User: The target is adenylate kinase from Clostridium: MNSDFDKKVIFVGGIHGVGKTTLCEEISKKISLKHYSASELISNLKSENITKNKEVSNVRENQNILLESVDRYLNNEEYYLLDGHFCLLNRDENIVEVPFNTFRLLGLKAIIVLVDHESQILKRLVDRDAKSYSIDFMKEFQKKEIYYAKEVAIRIGVRYKVINKTSDVNETLEFITSIINK

The starting design is a 71-residue minibinder: MTYEEYLKTLSKKELLKLVIEYFEMFRKKGKSLDKVYDLSSGFNDEEKEMEDFTKEDYIEFILIADKEYNK

A model of the two together, with the target as the first chain:
Amino acid sequence: MNSDFDKKVIFVGGIHGVGKTTLCEEISKKISLKHYSASELISNLKSENITKNKEVSNVRENQNILLESVDRYLNNEEYYLLDGHFCLLNRDENIVEVPFNTFRLLGLKAIIVLVDHESQILKRLVDRDAKSYSIDFMKEFQKKEIYYAKEVAIRIGVRYKVINKTSDVNETLEFITSIINK
Amino acid sequence: MTYEEYLKTLSKKELLKLVIEYFEMFRKKGKSLDKVYDLSSGFNDEEKEMEDFTKEDYIEFILIADKEYNK
């Protein structure tokens, strides 16, 4: 008997500014794989519900909204790229982990973590967000992203791969193809 | 028999199960795993995918985790 929630998600992590959406869009074009970002799904579902005075910014509520979005918008027959984060910054700019239960429930089939040199990530954040962080903070943030992604992959029993932003996209395509054709 | 000697008798599947138990133990106590990862040469190797981990990589992680957990 098949589960109604057996989604097929390849999750692409990496800290803010690493270029996850760009990579996912390139892959989506090359192999016709549908792509969503977690932030867009959360934002779209909030907009559809038209909750006027609800300023819901805590990590748990956004993750429940993400899970509802995946249940509504992804079908069980197709693979999807979903880009998002394993670690986020809270209002105090402390590094916090997305709760493990979110990943356990997302229908993950594999995890990719996109990394880049921290100086390049910083440059993109300054250009896009007018935000500046120390290089040491960015090293800690990316390290925690990688460590937690590995833990999640091990605990749920899926393959993972760390991919450098500078790598040939074919490395990523080969990994994804091996997951889909398994 | 030492704990390390015991771990060497286990299969890779049994060792993976133990790794997961240490994750849960650390999380239950609110202890950070960062130092365990920092000290684990196998688990730090970004060139390794999960299927590339050897029994020795798992044993290394477990021994470091056990030491850090009991500090």

Where do they meet?

Expert: The binder sits against a target helix bearing K143, K144, Y147, K150, E151, I154 and R155, and reaches the loop and strand from V158 to V162. Target E97 also takes part; every lower residue number here belongs to the binder. All structures and binding effects come from computational prediction, not from laboratory measurement.

User: Binder D34, in helix 3, forms a salt bridge with target K144. Where does the D34I design land relative to the start?

Expert: Above it in predicted binding, so it becomes the current lead. I34 rests against K144 and Y147. Nonpolar contact with the lysine's carbon chain and the tyrosine ring may repay the lost charge pair.

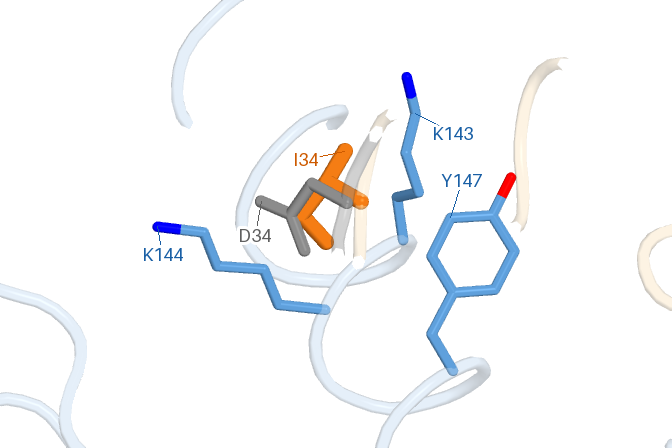
D34I beside target K143, K144 and Y147, with the old side chain gray, the new one orange and target residues blue. Throughout, dashed lines are the polar contacts of just the one model drawn; only those that persist from model to model count as bonds in the text.

User: Binder Y37, in helix 3, lies against target Y147 and hydrogen-bonds to its backbone, while loop residue E46 touches V162. Does Y37F with E46P gain affinity?

Expert: No, predicted affinity drops sharply, and neither is kept. The binder has no reliable placement. Phenylalanine lacks the hydrogen-bonding hydroxyl and proline restricts the loop, but their effects cannot be separated here.

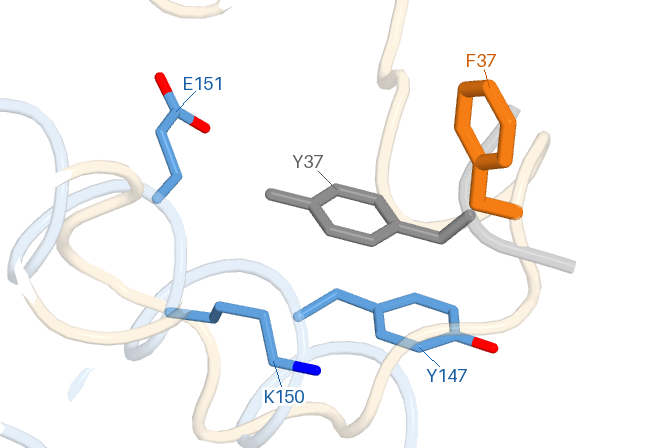
Y37F overlaid on the earlier design's pose, near target Y147, K150 and E151.

User: Binder R27, in helix 2, forms salt bridges with target E97 and E151, close to the like-charged R155. Loop residue K48 grazes Y160. If we make R27K and K48T, do we lose affinity?

Expert: Yes, predicted affinity falls steeply, so the current lead stands. No trustworthy pose emerges. Lysine may span two carboxylates less well than arginine does, though K48T could also be responsible.

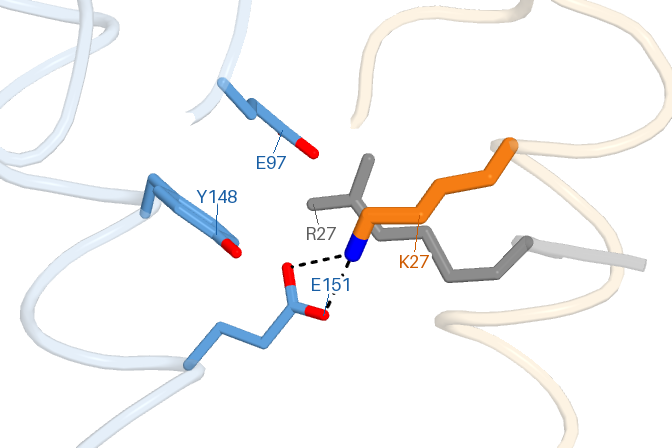
R27K with target E97, Y148 and E151.

User: Binder M50, in the loop, rests on target A153 and I154. Is M50Q deleterious to binding?

Expert: Yes, it is predicted to be strongly deleterious and is set aside. The binding arrangement becomes uncertain. In this sequence, a polar amide may be a poor substitute for methionine's hydrophobic contact.

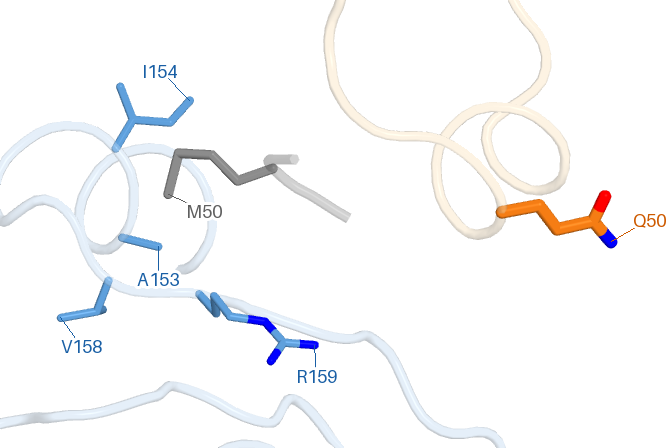
M50Q overlaid on the earlier design's pose, near target A153, I154, V158 and R159.

User: With binder Y37 still on target Y147, and M50 on A153 and I154, where does Y37F plus M50Q land relative to the current lead?

Expert: Far above it in the predictions, and both replacements carry forward. F37 nestles against Y147 and K150, Q50 only brushes I154, V158 and Y160, and binder D45 gains a backbone hydrogen bond to K150. Since M50Q alone fares badly, Y37F makes the difference when glutamine is present. Perhaps removing the hydroxyl lets the ring and loop settle together.

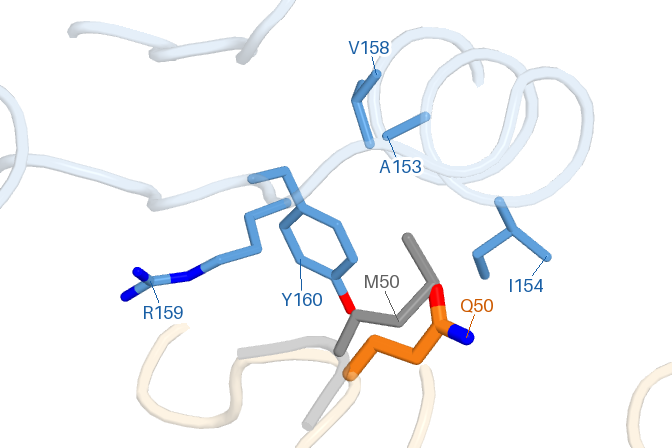
M50Q with target A153, I154, V158, R159 and Y160.

User: Binder E46 touches target V162, while D66, in helix 4, has no lasting target contact. Does E46P with D66E gain affinity?

Expert: Yes, predicted affinity improves, making this the current lead. P46 still touches V162, and E66 makes no consistent contact, so the contacts do not explain the gain. Proline might steady the loop, but neither replacement is tested alone.

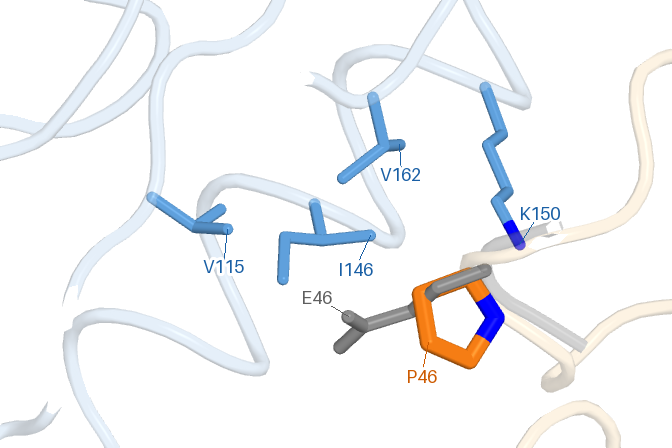
E46P with target V115, I146, K150 and V162.

User: Binder I20, in helix 2, leans on target I154, and Q50 skims I154, V158 and Y160. If we make I20V and Q50V, do we lose affinity?

Expert: Yes, computed affinity falls a long way, and both are dropped. V20 meets R155 instead, V50 sits against I154 and Y160, and binder E51 picks up R159. Shortening residue 20 may weaken the hold on I154, or the branched valine may suit the loop poorly.

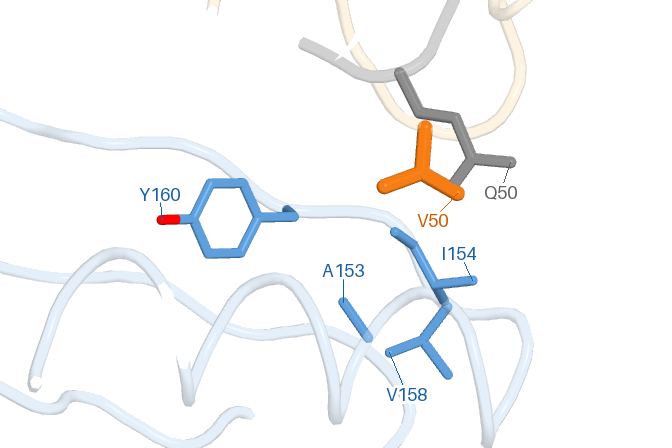
Q50V with target A153, I154, V158 and Y160.

User: Binder R27 pairs with target E97 and E151 and lies against Y148, while the backbone of D45 bonds to K150. Is R27N with D45Y deleterious?

Expert: Yes, severely so in the model, and the current lead is unchanged. N27 hydrogen-bonds to E151, Y45 meets I154, and the binder shifts. Its I34 moves from K144 toward K150 and E151, and its K35 reaches Y147, while I20 loses I154 and F37 loses Y147. The missing salt bridges or the bulky tyrosine could each drive this movement.

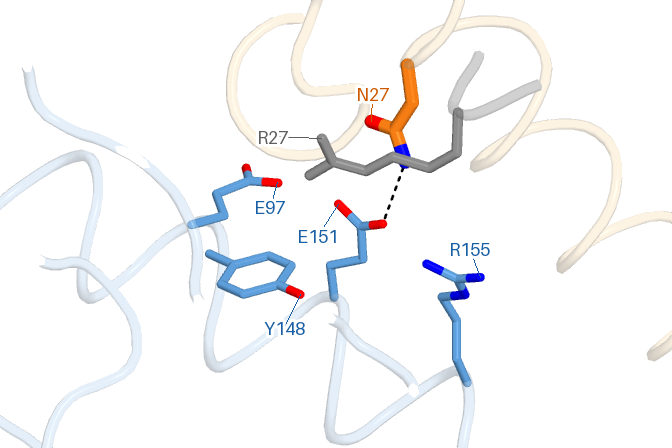
R27N with target E97, Y148, E151 and R155.

User: Binder D38, in helix 3, forms a salt bridge with target K143 and a hydrogen bond with Y147. Loop residue N44 also touches Y147. Where does D38Y with N44Q land?

Expert: Far below the current lead in predicted binding. Y38 hardly reaches K143 or Y147, Q44 stays on Y147, and F37 adds contact with E151. Losing the carboxylate that serves both partners is the likelier cause, although N44Q may contribute.

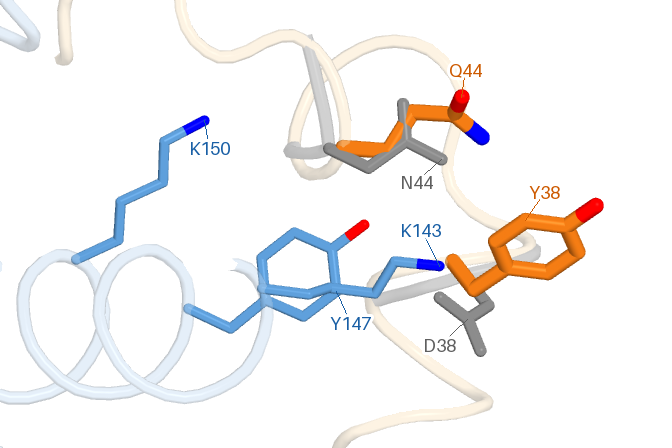
D38Y and N44Q with target K143, Y147 and K150.

User: Binder I34 contacts target K144 and Y147, and D45 has its backbone bond to K150. Does I34D with D45N gain affinity?

Expert: No, predicted affinity is about the same, so I34 and D45 stay. D34 restores the K144 salt bridge, N45 keeps the backbone bond, and F37 loses contact with K150. Isoleucine's earlier advantage may depend on the surrounding sequence, or D45N may offset its removal.

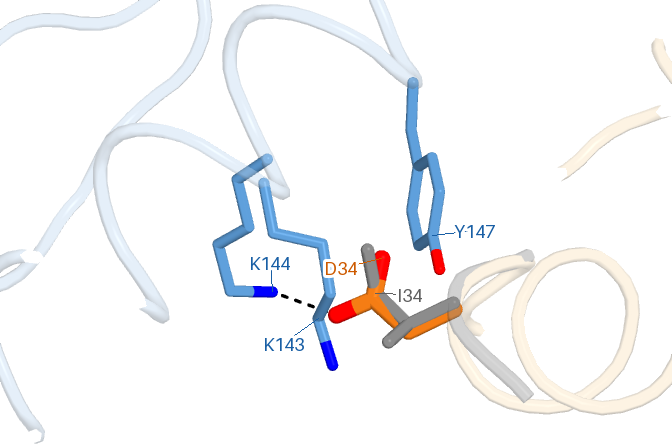
I34D with target K143, K144 and Y147.

User: Binder P46 sits against target V162. If we make P46A, do we lose affinity?

Expert: No, modelled affinity is roughly kept, and the current lead retains proline. A46 makes only glancing contact with K150 and V162, suggesting that neither the rigid ring nor close packing on V162 is essential.

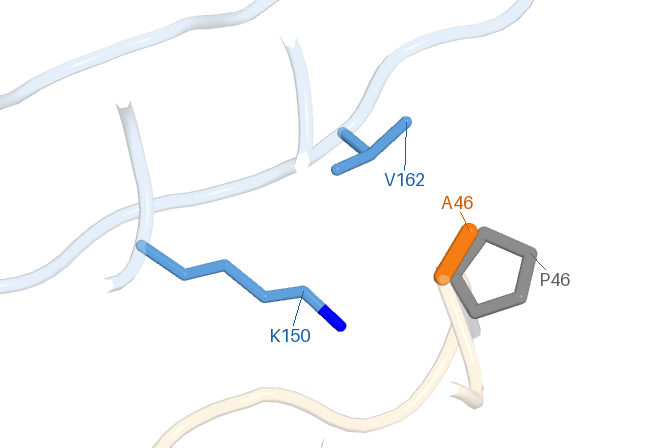
P46A with target K150 and V162.

User: Binder F37 lies against target Y147 and K150, while Q50 lightly contacts I154, V158 and Y160. Is F37Y with Q50Y deleterious?

Expert: Yes, the predicted loss is large, and neither is adopted. Y37 regains the bond to the Y147 backbone, and Y50 spreads over I154, G157, V158 and R159. Binder E51 and F53 gain contacts with R159 and K150 respectively, but I20 leaves I154. The large ring at 50 may displace useful packing, or the restored hydroxyl may undo the benefit of F37.

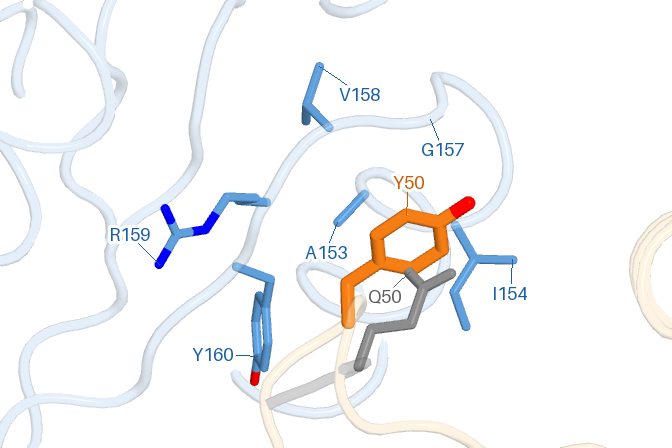
Q50Y with target I154, G157, V158, R159 and Y160.

User: Binder K48 only grazes target Y160. Where does the K48E design land?

Expert: Far below the current lead, by prediction, with no dependable pose. So faint a contact does not explain the drop. The binder loop is already rich in acidic residues, and reversing a positive charge might disturb its shape.

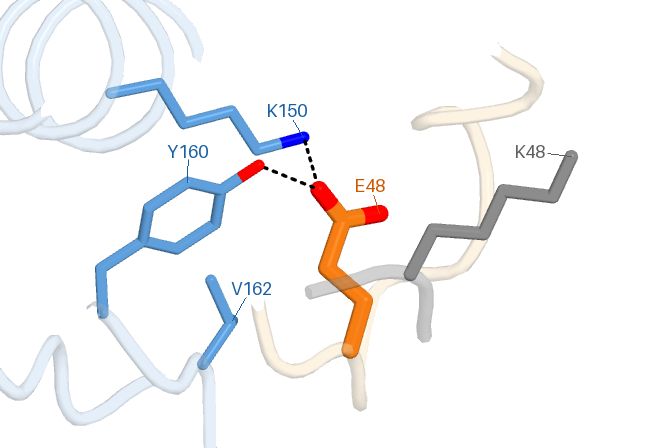
K48E with target K150, Y160 and V162.

User: Binder L33, in helix 3, just reaches target E151. Is L33Y a gain-of-affinity replacement?

Expert: No, it reduces predicted affinity, so leucine stays. Y33 presses against E151 and hydrogen-bonds to it, and N44 gains a hydrogen bond to Y147. However, D45 loses its backbone bond to K150, and P46 leaves V162. Fitting the larger ring seems to come at the loop's expense.

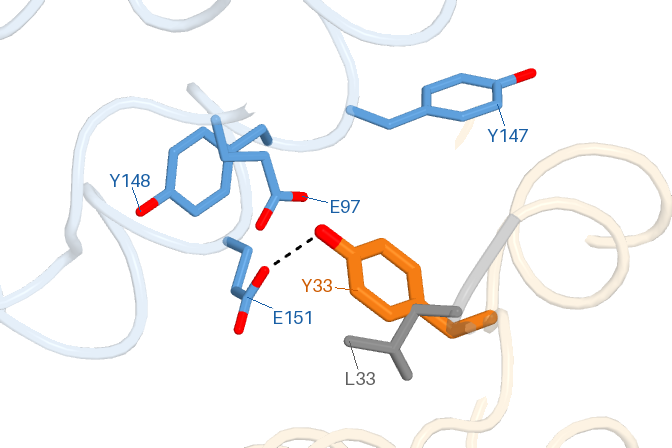
L33Y with target E97, Y147, Y148 and E151.

User: Binder E49, in the loop, forms salt bridges with target R159 and K161. If we make E49S, do we lose affinity?

Expert: Yes, affinity is expected to fall, and glutamate is retained. S49 hydrogen-bonds to the Y160 backbone, while F37 loses K150 and P46 loses V162. A short, neutral side chain probably cannot secure the loop to this basic patch as glutamate does.

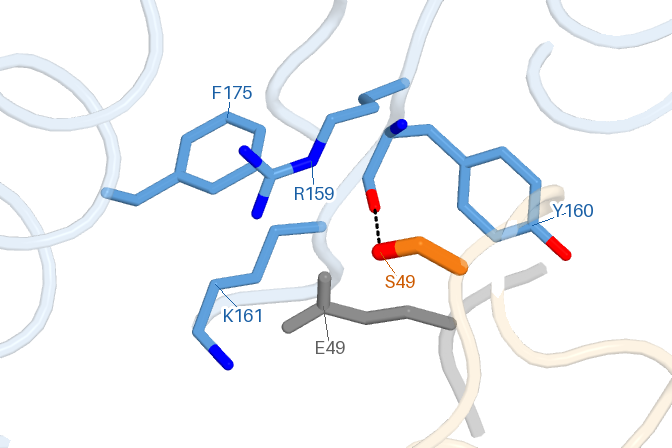
E49S with target R159, Y160, K161 and F175.

User: Binder F37 contacts target Y147 and K150. Loop residue F43 rests on I154 and bonds through its backbone to K150. Is F37Y with F43H deleterious?

Expert: Yes, predicted binding is much weaker, and the current lead holds. The binder cannot be placed with confidence. Both replacements make aromatic contacts more polar, which may suit this surface poorly, though their shares are unknown.

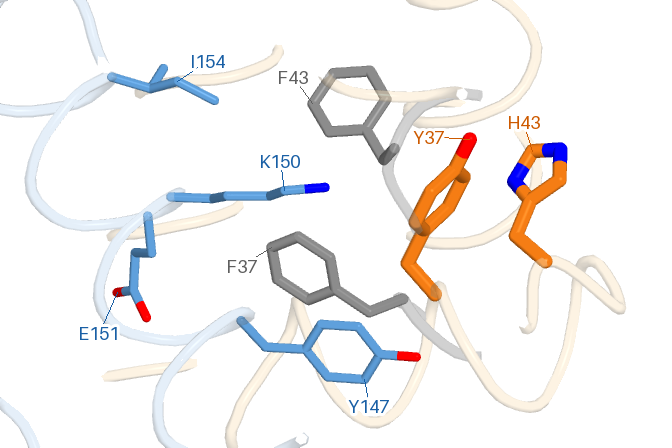
F37Y and F43H overlaid on the earlier design's pose, near target Y147, K150, E151 and I154.

User: Which design is best overall?

Expert: The one carrying D34I, Y37F, E46P, M50Q and D66E. It is predicted to bind far better than the start, with a confidently modelled interface.

Its sequence is: MTYEEYLKTLSKKELLKLVIEYFEMFRKKGKSLIKVFDLSSGFNDPEKEQEDFTKEDYIEFILIAEKEYNK

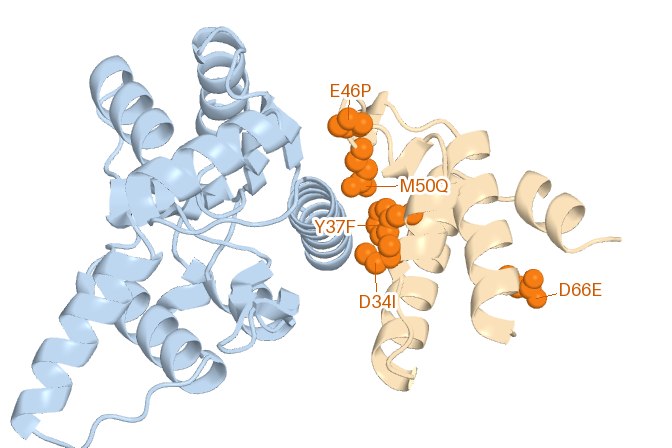
The whole final complex, with the target pale blue, the binder pale orange and side chains that differ from the start as orange spheres.

User: What does this target want from a binder?

Expert: The predictions favor a nonpolar center flanked by charge pairs. Binder I20, F23 and F43 cover target I154, while I34 and F37 lie against Y147 and the neighboring lysines. Around them, the favored residues are arginine at 27 for target E97 and E151, aspartate at 38 for K143 and Y147, and glutamate at 49 for R159 and K161. Of those three, only E49 is tested alone. The binder backbone at 43 and 45 also hydrogen-bonds to K150.

Glutamine at 50 is favored only alongside phenylalanine at 37, so these positions are best judged together. Position 46 accepts proline or alanine, and aspartate at 34 is tolerated with asparagine at 45.

The predictions disfavor glutamate at 48, serine at 49 and tyrosine at 33. Less certainly, because the replacements come in pairs, they disfavor shortening I20, replacing R27 or D38, and making the rings at 37 and 43 more polar. They argue for preserving the packing on I154 and the flanking salt bridges at 27, 38 and 49 before adding new contacts.